# Nanobody variants against a YCII-related domain-containing protein

The target is a YCII-related domain-containing protein.

Target sequence: MTTQASAAPSFHVLQYKYVPDILEKRTPFREAHLSKAGEKAAQGRIVLGGALAEPVDSALFVWKNSTTEEIEEFVKADPYILNGLVTDWSIRPYMVMIGQ

Starting nanobody, numbered sequentially along the chain: QVQLVESGGGLVQPGGSLRLSCAASGSNFSETPWGWYRQAPGKQRELVAHIGIGGTANYADSVKGRFTISRDNAKNTVYLQMNSLKPEDTAVYYCNELIYETSGYRGRLVPNENSWGQGTQVTVSS

Modelled complex:
């Protein structure tokens, strides 16, 4: 039996920290933001994405088989980023134990 | 090189109004968010308002409802309308573009530290 080594999926977490009142402020940009994230989801690159709640102050996107450079390209083109709604973002490798 | 010239400050009574202007040159003005900062004596410079490329404004809690930030891309100018001024608003006011400072695939929205102007003094008499 020949096993193709190294094909295990890789994961990264993209996190955003938002400005106050993000639910109201994102409204003009939300459709474009969700469309861009939806494209990545259709490609299997974003496997889970959303906003943390109580309060709504941050977002988390789980990326699969994507380089940090590719994720940063998404960040740089995000309408939320371009409009100053995100005060901090980070991309970190994510060691997934359950749920794939 | 980005060059920034703030103007419109002055001495005003509590409850009064001022309109600050910031003329920017040497930047891609329309492509970045812009902000107003203030610095009182002995304090750190703090962000009081910022505005995105699409015009969405964000305010510190201490000025929300009293200050309005706006931008005019044709004039490379950002404005701060300050109403209902209080003695605690006394400070030197600075504009700057906001950029993402990146390190290790992290980004933080910060002012461009290489472009600070001289600022404009706002004094609210007590």

All structures and binding effects described here are computed predictions that would need experimental confirmation.

## 1. N58I

Asn58, in the nanobody's CDR2, lies against target Val19 and Lys25 and hydrogen-bonds to the lysine. With isoleucine here, predicted affinity is higher than for the starting design, and this variant becomes the incumbent.

Ile58 still touches both residues, while the backbone of binder Ala57 now supplies a hydrogen bond to Lys25. Binder His50 gains contact with target Gly84, and binder Ile53 forms a backbone hydrogen bond with target Leu82. A nonpolar side chain probably suits the valine and the lysine's hydrocarbon stem, helping CDR2 settle.

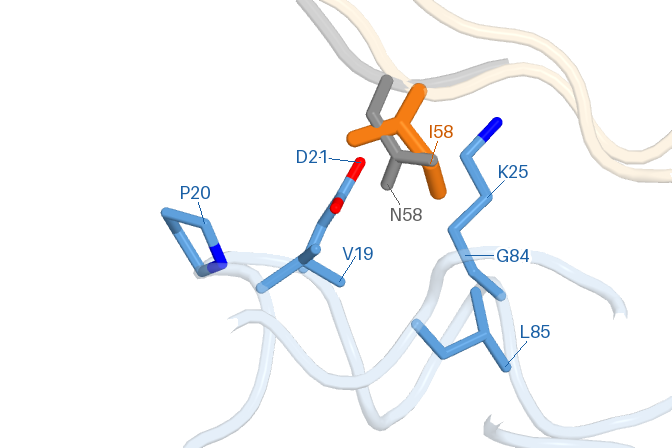
N58I near target Val19, Lys25 and Leu85, with the old side chain gray, the new one orange and target residues blue. Dashes in these pictures mark polar contacts in a single prediction; the text follows the consensus of the predictions, so the two can differ.

## 2. Y100G

In CDR3, Tyr100 rests against target Ile81 and Trp89 and hydrogen-bonds to the backbone of target Val86. Replacing it with glycine is expected to reduce affinity sharply, so the tyrosine stays.

Gly100 only grazes Trp89, and binder His50, Thr56 and Ile58 also lose contacts. Removing the ring likely leaves a hydrophobic patch uncovered and loosens the wider interface.

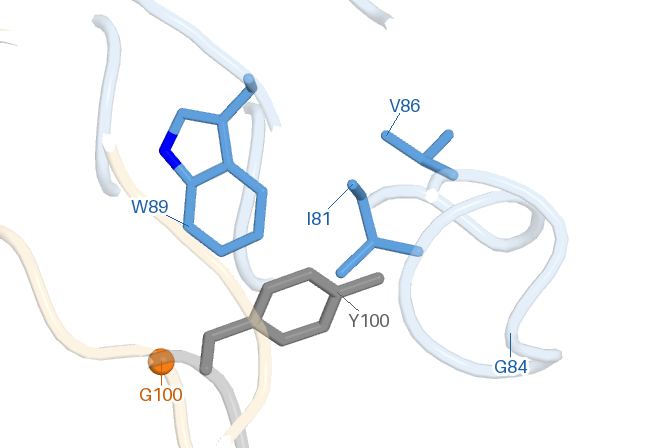
Y100G with target Ile81, Val86 and Trp89.

## 3. G107L

Gly107 of CDR3 pairs backbone to backbone with Trp89, in a target strand. The leucine variant is expected to be a much weaker binder than the incumbent and is dropped.

It has no reliably modelled binding position, so its contacts cannot explain the result. One possibility is that leucine extends too far to fit beside the paired backbones.

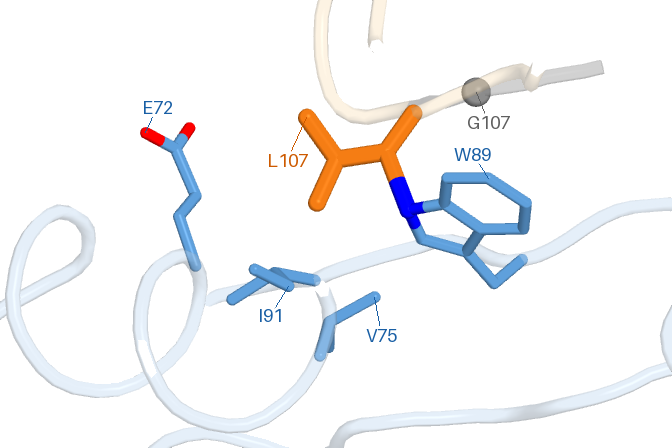
G107L with target Glu72, Val75, Trp89 and Ile91.

## 4. P33F

Pro33, in CDR1, makes only glancing contact with target Leu82. Phenylalanine leaves predicted affinity about the same, and the incumbent keeps proline.

Phe33 reaches target Leu82 and Gly84, but binder Ile53 loses its packing and backbone bond with Leu82, and binder His50 loses its packing against Gly84. The large ring seems to take over its neighbors' contacts for no net gain.

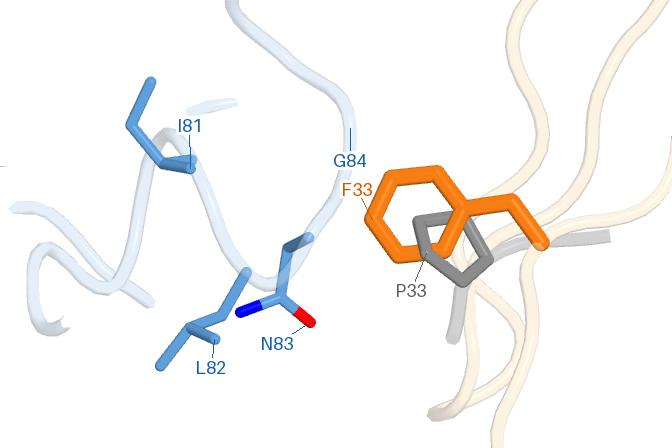
P33F with target Leu82, Asn83 and Gly84.

## 5. L109H

CDR3 residue Leu109 sits against target Gly84 and Thr87 and shares a backbone hydrogen bond with the threonine. Predicted affinity is far lower with histidine, and the substitution is discarded.

The variant's placement on the target is too uncertain to assign contacts. A rigid, polar ring may be a poor replacement for an aliphatic side chain next to the backbone pairing.

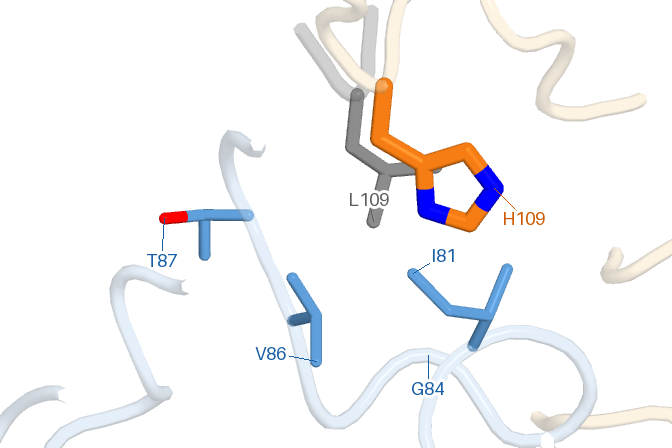
L109H with target Ile81, Gly84 and Thr87.

## 6. Y100F

This substitution removes the hydroxyl from binder Tyr100, which bonds to the backbone of target Val86 and covers target Ile81 and Trp89. Predicted affinity is essentially unchanged, and tyrosine is retained.

Phe100 gives up the hydrogen bond but keeps the packing and extends it to target Lys76 and Leu82. Elsewhere, CDR3 gains contacts while CDR2 loses some. Taken with Y100G, this suggests that the ring matters more than the hydroxyl.

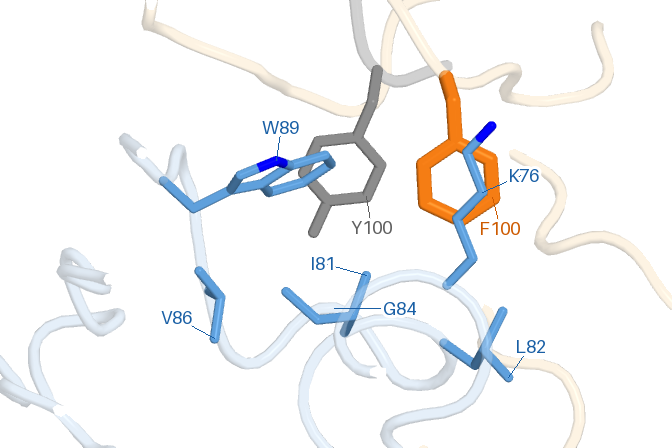
Y100F with target Lys76, Ile81, Leu82, Val86 and Trp89.

## 7. A57Q

Ala57 in CDR2 engages target Lys25 through a backbone hydrogen bond. Glutamine is expected to have little effect on affinity and is not carried forward.

Gln57 makes the same bond, although binder Ile53 loses its backbone bond to target Leu82. The longer side chain finds no target partner, which probably explains why it adds nothing.

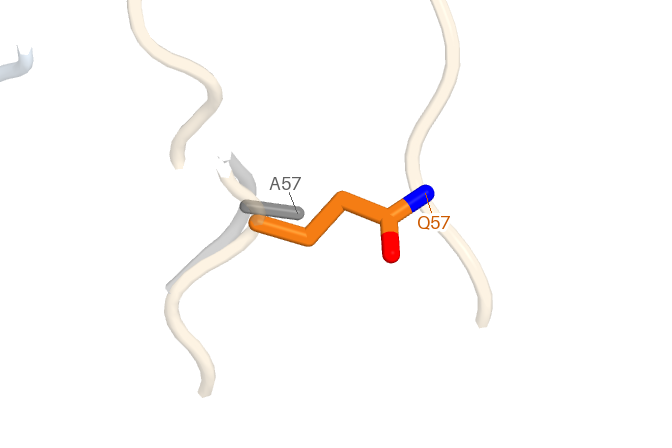
A57Q, with no target residue close enough to be drawn.

## 8. G52R

Gly52 of CDR2 lightly brushes Leu82 and Asn83 at the end of a target helix. Arginine here is expected to reduce affinity greatly, leaving the incumbent in place.

Arg52 contacts Asn83, but binder Ile53 loses both its packing and its backbone bond with Leu82, and binder His50 no longer packs against target Gly84. The side chain likely acts as a wedge where the loop needs to approach closely.

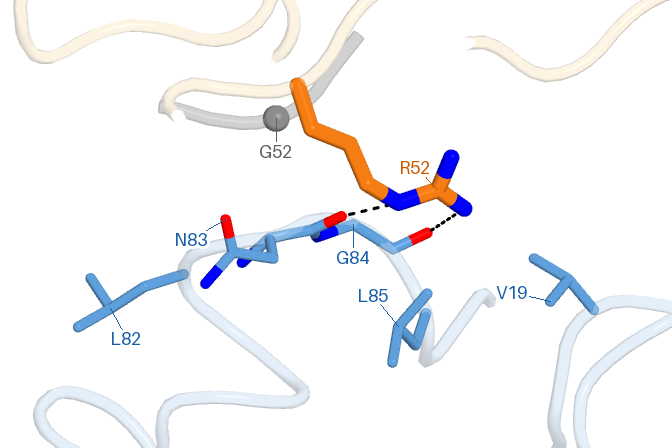
G52R with target Leu82, Asn83, Gly84 and Leu85.

## 9. Y105F

Tyr105, in CDR3, touches target Thr68 and Ile91 and pairs with the backbone of Ile91. The phenylalanine variant is expected to bind about as well as the incumbent and is not adopted.

Phe105 preserves the Thr68 contact and the backbone bond, losing its packing against Ile91. Neither that packing nor the hydroxyl appears essential.

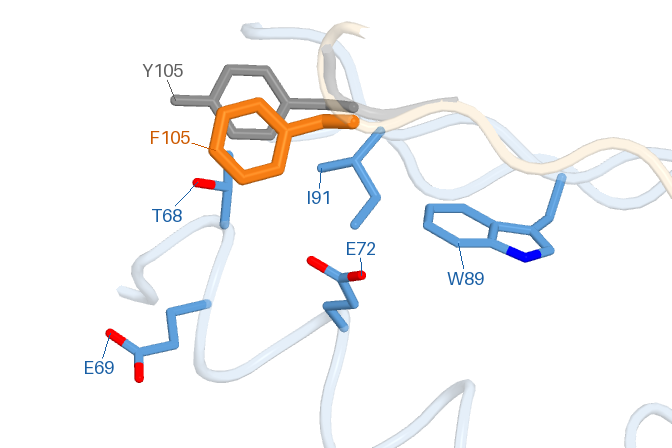
Y105F with target Thr68, Glu69, Glu72 and Ile91.

## 10. A57G and T102V

Two binder positions change together: Ala57 in CDR2, whose backbone bonds to target Lys25, and Thr102 in CDR3, which leans on target Trp89. The pair is expected to enhance affinity, and the new incumbent carries both along with N58I.

Gly57 and Val102 keep those same contacts, while binder Tyr105 loses its packing against target Ile91 and binder Arg108 leaves target Asp88. The contacts therefore do not explain the gain. Valine may be a better nonpolar partner for tryptophan, and glycine may ease the loop's backbone geometry, but neither substitution is tested alone.

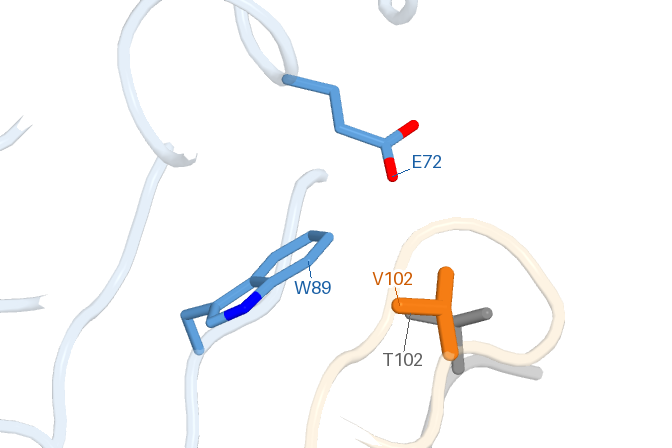
T102V with target Glu72 and Trp89.

## 11. Y105R

In this incumbent, Tyr105 touches target Thr68, hydrogen-bonds to target Glu69 and pairs with the backbone of target Ile91. Arginine produces no clear change in predicted affinity, so tyrosine remains.

Arg105 lies along Thr68 and Ile91 and keeps the backbone bond. It forms no salt bridge with Glu69, so the added charge seems to go unused.

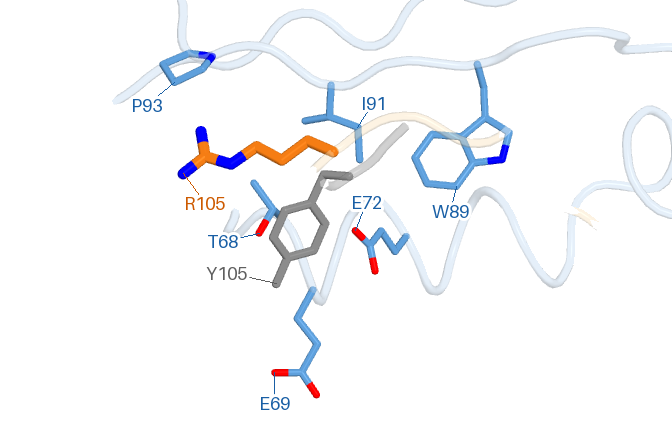
Y105R with target Thr68, Glu69, Glu72 and Ile91.

## 12. G52N

Asparagine replaces binder Gly52, which has only marginal contact with target Leu82 and Asn83. Predicted affinity is much lower, and the variant is set aside.

Asn52 touches and hydrogen-bonds to Asn83, and binder Tyr100 gains a bond to the backbone of target Ile81. However, binder Ile53 comes away from Leu82, and binder Thr56 from target Phe29. Even a modest side chain appears to displace CDR2, at a cost in hydrophobic packing that the new bonds do not repay.

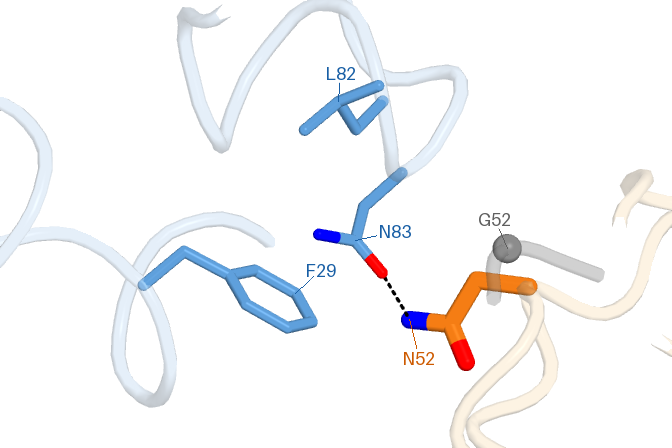
G52N with target Phe29, Leu82 and Asn83.

## 13. G107V

Binder Gly107, hydrogen-bonded to the backbone of target Trp89, becomes valine. Predicted affinity stays roughly level, and the incumbent is unchanged.

Val107 keeps the bond and packs against Trp89, but binder Val102 loses its own contact with that residue. Binder Tyr105 gives up target Thr68 and the Ile91 backbone bond while gaining target Arg92, and binder Arg108 regains target Asp88. Valine is shorter than leucine and favors strand geometry, which may explain why it is tolerated, though its gains seem offset by the losses.

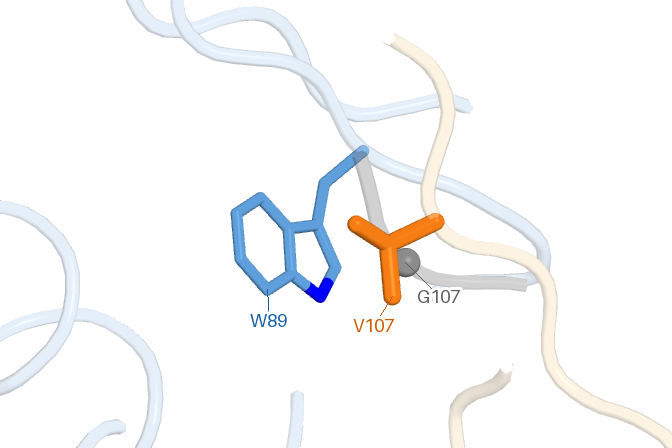
G107V with target Trp89.

## 14. P33I

Pro33 in CDR1 is just within reach of target Leu82 and Gly84. With isoleucine, the nanobody is expected to be a stronger binder, and this variant takes over as the incumbent.

Ile33 packs against Leu82, and binder Tyr100 adds a hydrogen bond to the backbone of target Ile81. Unlike phenylalanine, isoleucine leaves the contacts of binder His50 and Ile53 intact. It appears large enough to meet the leucine without crowding CDR2.

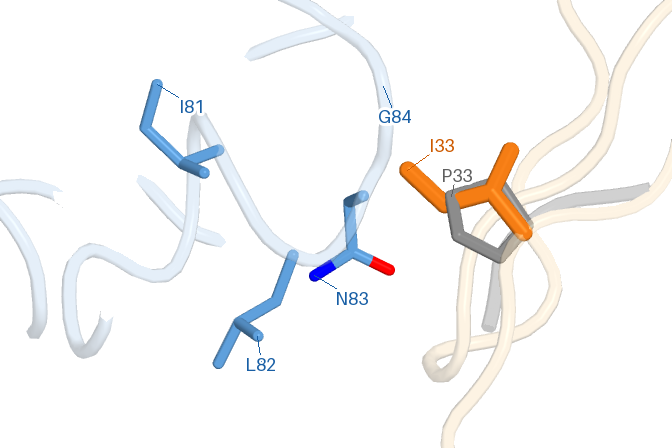
P33I with target Ile81, Leu82 and Gly84.

## 15. E101S

Glu101 lies in CDR3 but has no persistent contact with the target. Serine makes little difference to predicted affinity and is not kept.

Ser101 also has no steady partner, suggesting that this side chain contributes little to the interface despite sitting between two that make contact.

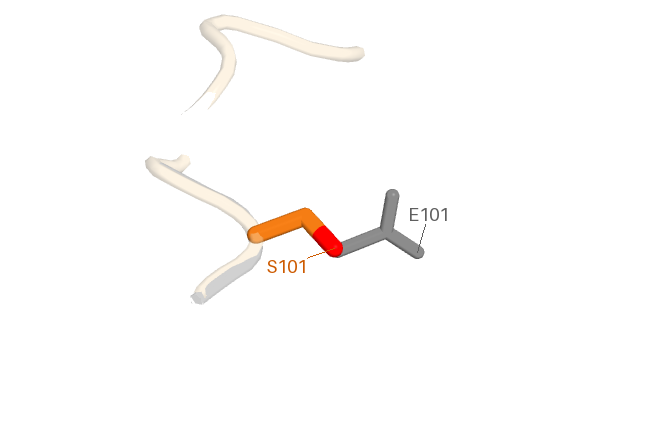
E101S, with no target residue near enough to be drawn.

## 16. Y105K

Binder Tyr105 now touches and hydrogen-bonds to target Thr68, while still pairing with the backbone of target Ile91. The lysine variant is expected to be about as strong a binder as the incumbent, which stands.

Lys105 loses the hydrogen bond to Thr68 but lies against Thr68 and Ile91 and preserves the backbone pairing. Tyrosine, phenylalanine, arginine and lysine all provide that pairing and some packing, which probably explains their similar results.

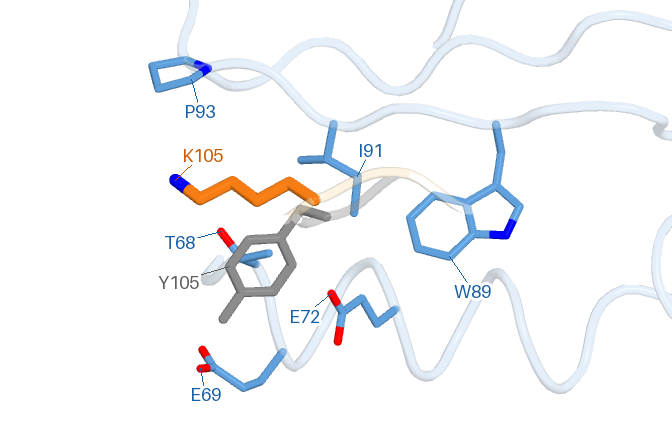
Y105K with target Thr68, Glu69, Glu72 and Ile91.

## 17. G52H

Histidine goes in for binder Gly52, which skims target Leu82 and Asn83. This is expected to reduce affinity severely, and glycine is kept.

His52 reaches target Phe29 and Asn83, but binder Ile33 loses its contact with Leu82, Ile53 its backbone bond to Leu82, and His50 its packing against target Gly84. Binder Arg106 also comes close to the like-charged target Arg92. Arginine, asparagine and histidine at position 52 each disturb the contacts with Leu82 despite their different chemistry, pointing to a lack of space.

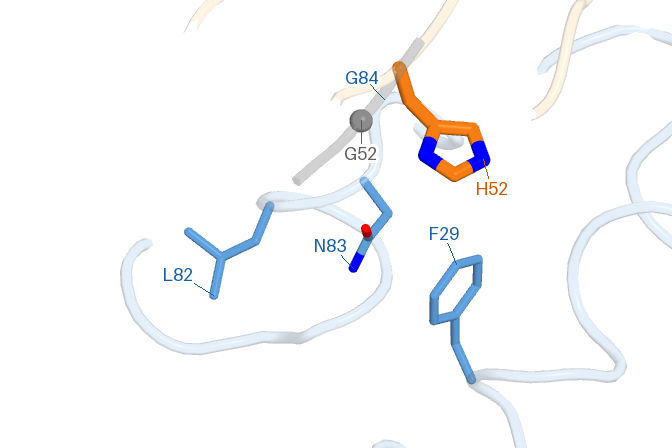
G52H with target Phe29, Leu82, Asn83 and Gly84.

## 18. I33A

Ile33, the CDR1 residue resting on target Leu82, is shortened to alanine. Predicted affinity is lower, so the incumbent keeps isoleucine.

Ala33 makes no lasting target contact. A methyl group is apparently too short to reach the leucine, which supports the view that the benefit of Ile33 comes from hydrophobic packing.

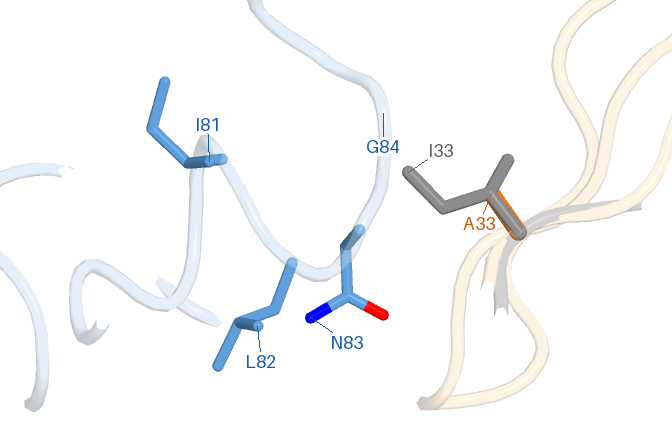
I33A with target Ile81, Leu82 and Gly84.

## 19. G107V

Valine again replaces binder Gly107, the backbone partner of target Trp89, this time with Ile33 present. Predicted affinity is comparable to the incumbent's, and the substitution is not adopted.

As before, Val107 keeps the backbone bond and packs against Trp89, while binder Val102 loses that contact and binder Tyr105 trades target Thr68 and Ile91 for Arg92. The recurrence suggests that valine rearranges CDR3's contacts for no net benefit.

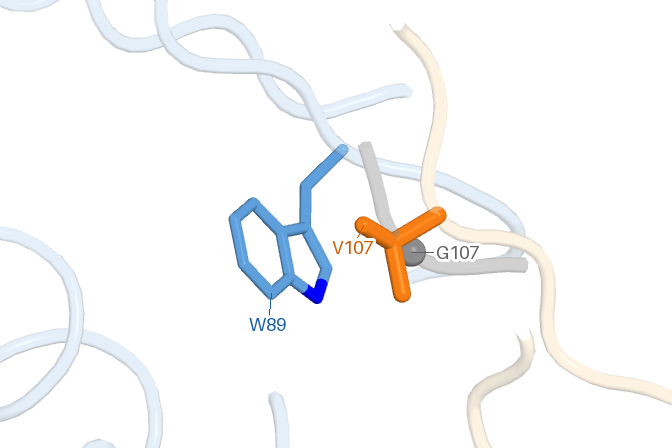
G107V beside target Trp89.

## The best design

The best design is variant 14, which carries P33I, A57G, N58I and T102V. Its interface is modelled with confidence, and its predicted affinity is far higher than that of the starting nanobody.

Final sequence: QVQLVESGGGLVQPGGSLRLSCAASGSNFSETIWGWYRQAPGKQRELVAHIGIGGTGIYADSVKGRFTISRDNAKNTVYLQMNSLKPEDTAVYYCNELIYEVSGYRGRLVPNENSWGQGTQVTVSS

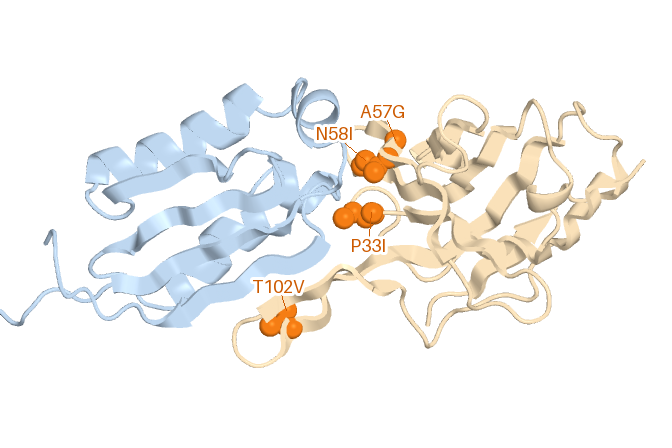
The final complex, with the target pale blue, the binder pale orange and side chains that differ from the start as orange spheres.

## What this target wants from a binder

The predictions favor a CDR3 that pairs with the target's strand, with binder positions 105, 107 and 109 bonding to the backbones of target Ile91, Trp89 and Thr87. Glycine or valine suits position 107, and leucine suits 109. Position 100 favors an aromatic ring, tyrosine or phenylalanine, over target Ile81 and Trp89. Position 105 accepts aromatic or long basic side chains, and 101 accepts serine as readily as glutamate.

In CDR1 and CDR2, the predictions favor medium-sized hydrophobic side chains: Ile33 alongside Ile53 on target Leu82, and Ile58 against target Val19 and Leu85. Glycine at binder position 52 appears to let CDR2 lie close enough to bond with target Leu82, Asn83 and Gly84. Binder Gly57 and Val102 are supported only as a pair. The framework's Lys64 forms a salt bridge with target Asp21, although its contribution is untested.

The substitutions to avoid, on these predictions, are those that add a side chain at binder position 52, remove the ring at 100, shrink 33 to alanine, or put leucine at 107 or histidine at 109. New contacts are unlikely to raise predicted affinity when they displace existing ones, especially around target Leu82.